Side-chain substitutions in a minibinder against DksA

The starting design was a 66-residue, three-helix minibinder, modelled against a largely helical surface of the RNA polymerase-binding transcription factor DksA from Pseudomonadota.

Target sequence: MSEPITLPEGYQPSEEETYMNDYQLEFFRRRLLAWKNELQQEENHASELLQENDWRQADDVDRASLESDTTLELRTTERYHKLIKKIDEALERIQDGSFGYCDETGEEIGLKRLLARPIATLSIEAKERQERLEKQHRKS

Starting binder sequence: PPSPEYLEQAREILERAEEARRLAEEGDDEEARRLLKLLFDGPDDARLQIRVARRALEREEEEERQ

Structure prediction before any mutation:
Amino acid sequence: MSEPITLPEGYQPSEEETYMNDYQLEFFRRRLLAWKNELQQEENHASELLQENDWRQADDVDRASLESDTTLELRTTERYHKLIKKIDEALERIQDGSFGYCDETGEEIGLKRLLARPIATLSIEAKERQERLEKQHRKS
Amino acid sequence: PPSPEYLEQAREILERAEEARRLAEEGDDEEARRLLKLLFDGPDDARLQIRVARRALEREEEEERQ
């Protein structure tokens, strides 16, 4: 059970402190939670739009257009769920002490990458290697 | 209303995405792609995150007018 941590005003992670110390972990925890909360609000908004659409009202609604819009919103909602799941997994990595370390090599992912994408689990080098291999498999 | 913590992230997302667009316009496609890969996991992820960021900033602007 971790104690509450108060971040100094204007705190930003830096290379001059210990990598993934308690301050850095709290900073990333707060960023992840804020992002998750915003995504949940966007997901709820998308779900409300789906519930408010009543395609059975033939007089006032183009049913083909409504069905297309509904399909697009369902795919968007699924993507919110996937992103929220990755955020939850990142929060678990903060709790178990593995946050900030590459899943493939164990090396530090680095502050620059994590500030841009805190759900990253691979260093940029490992991610680029993975994407090159994926492109090779898609080309026949 | 969007939290101050997320609004900071939203501004960063949009600034970095705009930087990637400028790099591509200058013909530096490799650096533009590298920056987008730092931020996003593919084009669908980029569209989602940019949409969320824009909507958060728009909601903030609407509240400031009211």

The binder's first helix lay against target Arg31, Ala34, Trp35 and Glu38. Its second helix reached the region from target Arg113 to Glu131, and its third ran past target Glu42, Arg79 and Tyr80. All structures here were predicted by computer, and every outcome was calculated from the modelled interface rather than measured. Each mutant was made from, and compared with, the best design so far, called the incumbent.

1. Changing binder tyrosine 6 to leucine and arginine 55 to tyrosine gave a large predicted loss. Tyr6 had rested on target Ala34, Trp35 and Glu38, while Arg55 had formed a salt bridge with target Glu42 and a hydrogen bond with target His45. The mutant could not be placed reliably on DksA, and neither substitution could be blamed alone.

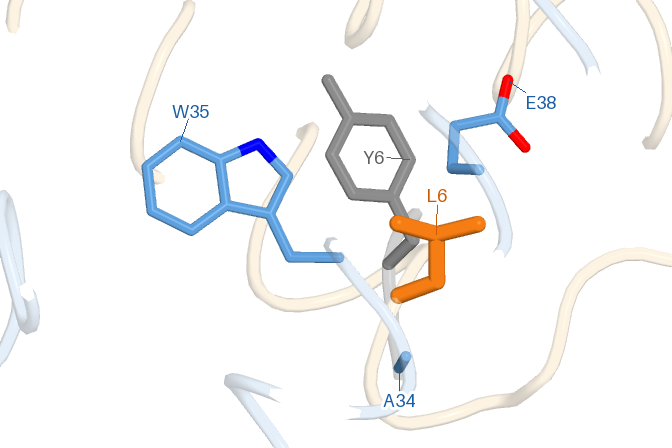
Tyrosine 6 to leucine beside target Ala34, Trp35 and Glu38, with the old side chain gray, the new one orange and target residues blue. Each close-up shows one of several predicted models, with close polar atoms joined by dashes; the text goes by what most predictions agree on, which may be fewer bonds.

2. A large predicted loss followed the substitution of aspartate 45 to threonine with valine 52 to isoleucine. Asp45 had paired with target Arg117, whereas neutral Thr45 only grazed target Leu83. Ile52 kept valine's contacts with target Glu42 and Tyr80 but lost target Leu39. Binder Asp41 picked up a salt bridge to Arg117, apparently without making up the difference.

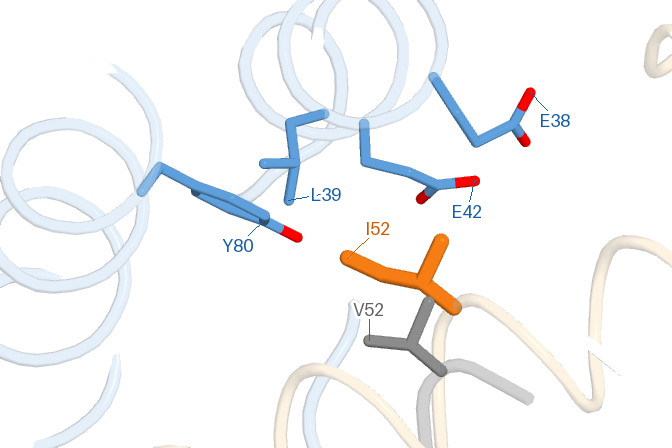
Valine 52 to isoleucine among target Glu38, Leu39, Glu42 and Tyr80.

3. The mutant carrying aspartate 44 to tyrosine showed a large predicted loss. Asp44 had lain against target Arg79 in a salt bridge, which a bulky, neutral ring cannot form. That may explain the result, although the mutant's position was too uncertain to assign new contacts.

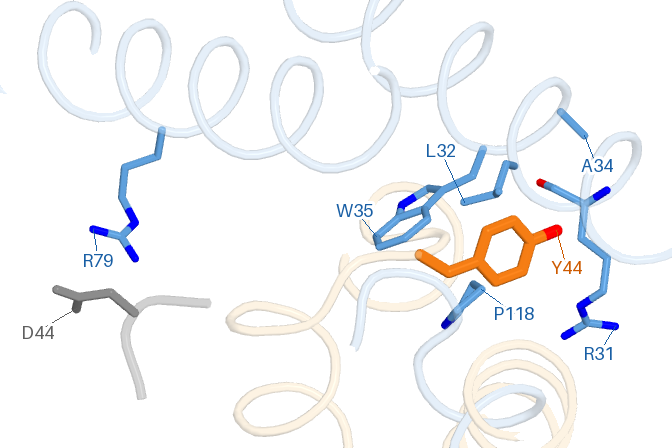
Aspartate 44 to tyrosine, overlaid on the incumbent's pose, with target residues including Arg31, Trp35 and Arg79.

4. Changing arginine 34 to histidine left the prediction essentially unchanged. A salt bridge to target Glu128 gave way to packing against target Ile124, plausibly an even exchange. The starting design remained the incumbent.

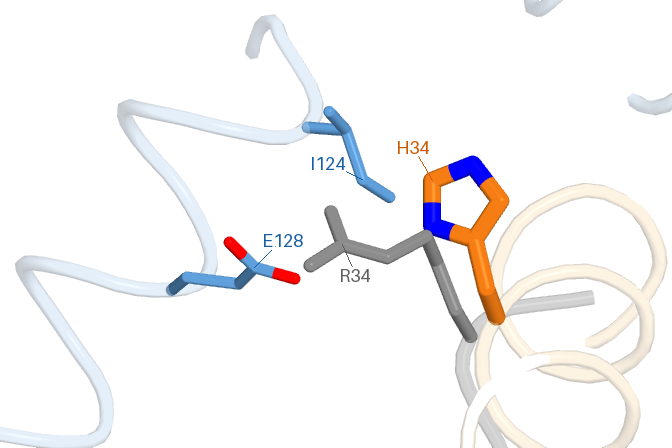
Arginine 34 to histidine near target Ile124 and Glu128.

5. Phenylalanine 40 to leucine, in the loop between the second and third helices, produced a large predicted loss. Phe40 had only brushed target Arg117, and Leu40 made no consistent contact, so direct contacts explained little. The ring may have supported the binder's own shape; among other shifts, distant binder Arg55 lost its hydrogen bond to target His45.

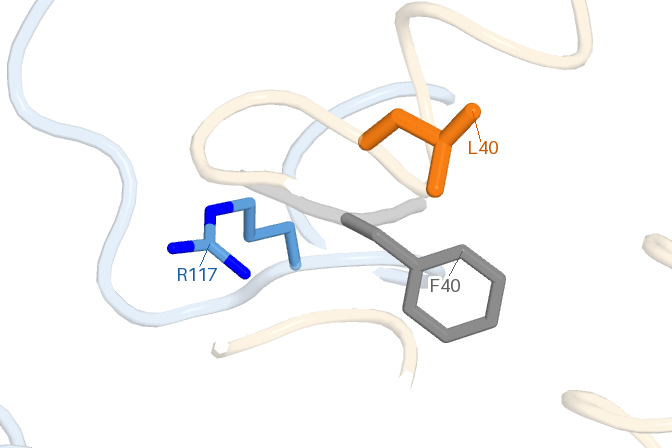
Phenylalanine 40 to leucine, shown with target Arg117.

6. Substituting leucine 38 to methionine brought a predicted gain, and this mutant became the incumbent. From the second helix, Leu38 had touched target Arg113 and Ala116. Met38 kept Arg113 and exchanged Ala116 for target Lys112 and Ile124, while binder Arg34 also settled against Ile124. The longer, flexible methionine probably fitted better along the hydrocarbon portions of these side chains.

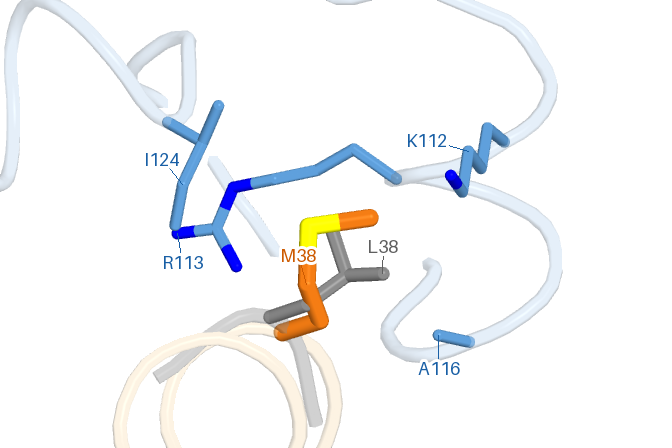
Leucine 38 to methionine among target Lys112, Arg113, Ala116 and Ile124.

7. Together, arginine 55 to aspartate and arginine 59 to methionine caused a large predicted loss. Both third-helix arginines had formed salt bridges with target Glu42. Asp55 instead put a negative charge beside that glutamate, and Met59 found no lasting partner. This acidic patch appeared to favor positive charge, though the two effects were not separated.

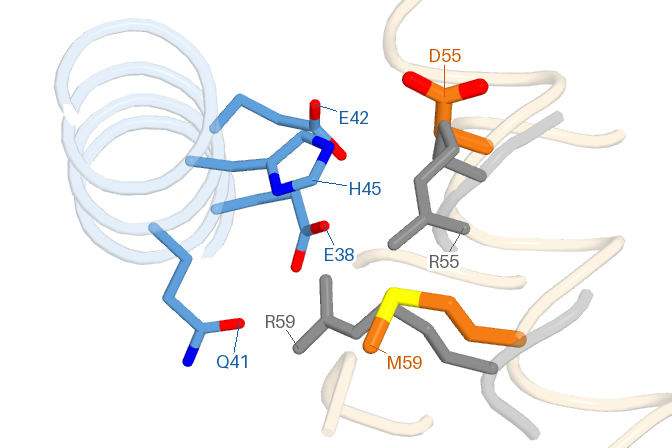
Arginine 55 to aspartate and arginine 59 to methionine, with target Glu38, Gln41, Glu42 and His45.

8. Glutamine 49 to leucine made no appreciable difference to the prediction and was not kept. Both side chains lay against target Trp35, suggesting that greater hydrophobicity alone added little at this third-helix position.

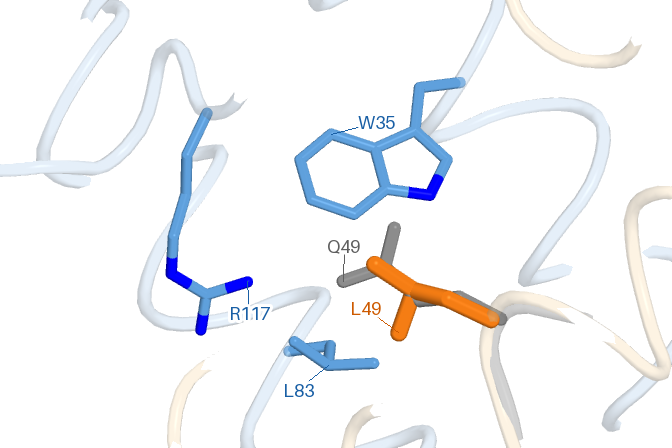
Glutamine 49 to leucine, with target Trp35, Leu83 and Arg117.

9. Combining aspartate 45 to glutamate with glutamine 49 to isoleucine yielded a predicted gain, and both joined Met38 in the incumbent. Glu45 preserved the salt bridge to target Arg117, added another to target Lys86 and packed against target Leu83, presumably through its extra methylene group. Ile49 retained target Trp35 and also reached Leu83. Either substitution, or both, could have supplied the gain.

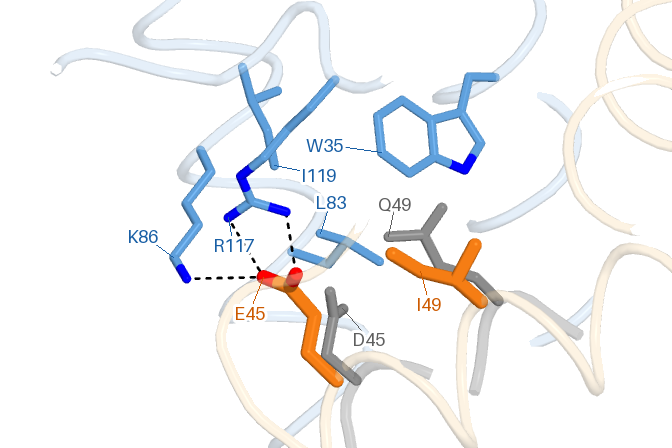
Aspartate 45 to glutamate and glutamine 49 to isoleucine near target Trp35, Leu83, Lys86 and Arg117.

10. With aspartate 41 changed to proline, the predicted loss was large. This loop residue traded a salt bridge with target Lys127 for packing against target Arg117, and binder Lys37 lost a backbone hydrogen bond to target Arg113. Proline removes the charge and restricts the backbone, and either effect may have mattered.

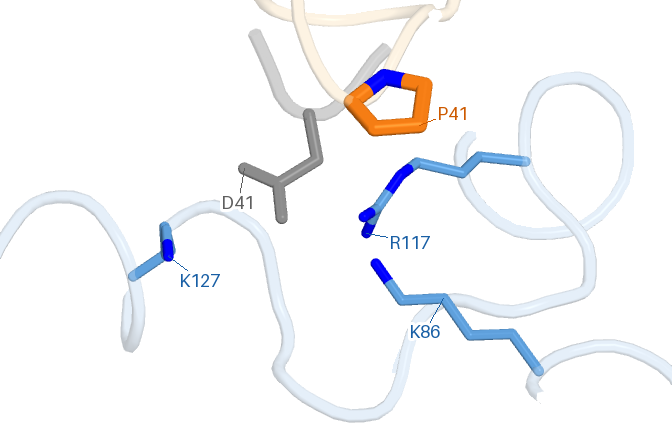
Aspartate 41 to proline, with target Lys86, Arg117 and Lys127.

11. Arginine 34 to tyrosine was about neutral in the prediction, and the incumbent stood. Arg34 had by now formed salt bridges with target Glu125 and Glu128 while touching target Ile124. Tyr34 kept only the Ile124 contact. As with histidine, the charge seemed dispensable when a ring could pack there.

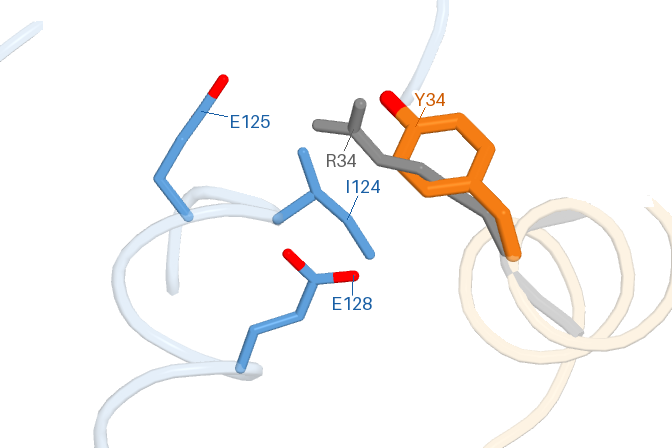
Arginine 34 to tyrosine near target Ile124, Glu125 and Glu128.

12. Pairing glutamine 9 to leucine with aspartate 41 to proline led to a large predicted loss. In the first helix, Leu9 gave up glutamine's hydrogen bond to the backbone of target Arg31 but packed against target Arg31, Trp35 and Ala116. Pro41 again lacked the salt bridge to target Lys127 and, given its effect alone, was the likelier cause.

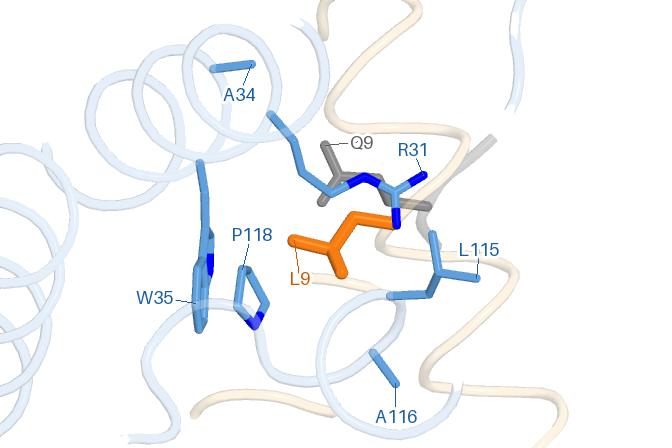
Glutamine 9 to leucine, with target residues including Arg31, Trp35 and Ala116.

13. Glutamine 9 to leucine with isoleucine 49 to leucine gave neither a clear predicted gain nor a loss, and the pair was not retained. Leu9 again exchanged its hydrogen bond for wider packing, and Leu49 touched target Trp35 and Leu83 as isoleucine had. This strengthened the case against proline in the previous mutant.

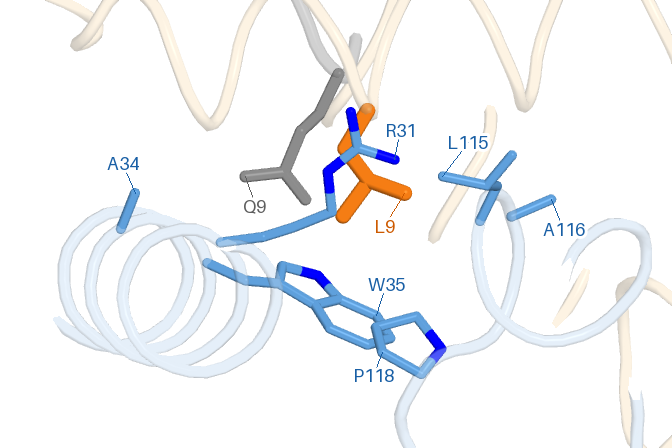
Glutamine 9 to leucine, shown with target Arg31, Ala34, Trp35, Leu115, Ala116 and Pro118.

14. Changing serine 3 to isoleucine and tyrosine 6 to lysine resulted in a large predicted loss. Near the amino terminus, Ile3 packed against target Ala34, which serine had scarcely reached. Lys6 formed a salt bridge with target Glu38 but lost tyrosine's contacts with target Ala34 and Trp35. The new ion pair was probably a poor replacement for aromatic packing, although Tyr6 was never changed alone.

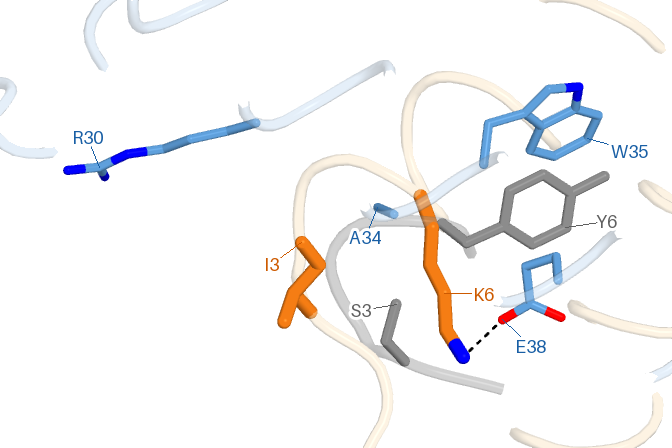
Serine 3 to isoleucine and tyrosine 6 to lysine near target Arg30, Ala34, Trp35 and Glu38.

15. For isoleucine 49 to tryptophan, the outcome was a large predicted loss. Trp49 kept target Trp35 and Leu83 and even added target Leu39. However, binder Gln9 lost its hydrogen bond to the backbone of target Arg31, bonding elsewhere on that residue; binder Glu12 lost its salt bridge to Arg31; and binder Tyr6 left target Ala34. The bulky indole may have displaced the first helix.

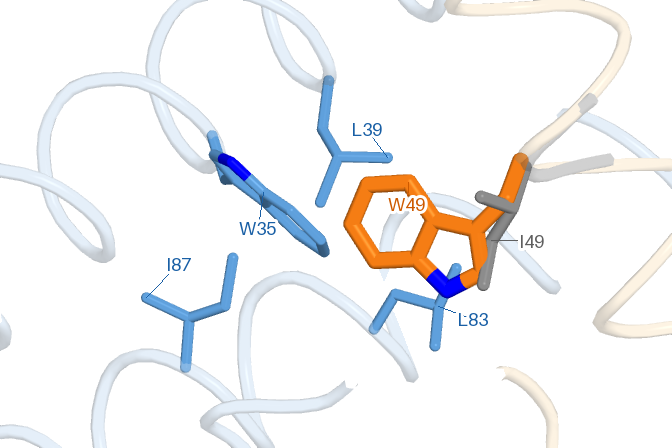
Isoleucine 49 to tryptophan among target Trp35, Leu39, Leu83 and Ile87.

16. Shortening glutamate 12 to aspartate left the prediction level with the incumbent, which was kept. Either acid formed a salt bridge from the first helix to target Arg31, whose flexible side chain could presumably accommodate both lengths.

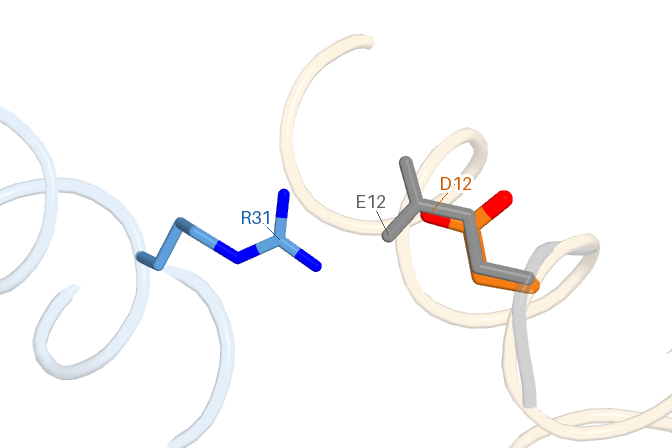
Glutamate 12 to aspartate beside target Arg31.

The best design overall carried leucine 38 to methionine, aspartate 45 to glutamate and glutamine 49 to isoleucine. It showed a large predicted gain over the start, and its interface was modelled with confidence.

Final binder sequence: PPSPEYLEQAREILERAEEARRLAEEGDDEEARRLLKMLFDGPDEARLIIRVARRALEREEEEERQ

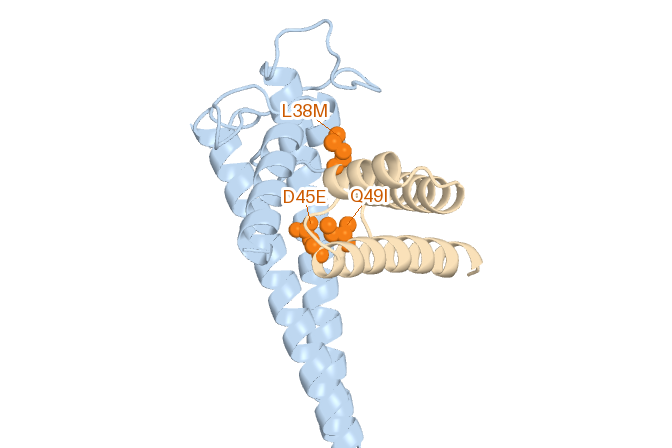
The whole final complex, with DksA pale blue, the binder pale orange and side chains that differ from the start as orange spheres.

The predictions favored a binder with well-fitted hydrophobic side chains surrounded by complementary charges. The packing came from methionine at position 38, against target Lys112, Arg113 and Ile124; isoleucine or leucine at 49, against target Trp35 and Leu83; and tyrosine at 6, also against Trp35. Binder Leu48 and Val52 covered target Tyr80, though neither was tested alone.

The favored charges were acids at binder positions 41, 44 and 45, facing target Lys127, Arg79 and the Lys86–Arg117 pair respectively, and arginines at 55 and 59, facing the acidic patch around target Glu42. Binder positions 9, 12 and 34 appeared more tolerant. The predictions argued against proline at 41, leucine in place of Phe40, tyrosine at 44 and tryptophan at 49. On the evidence of paired substitutions, they also disfavored removing the ring at 6, the acid at 45 or the positive charges at 55 and 59.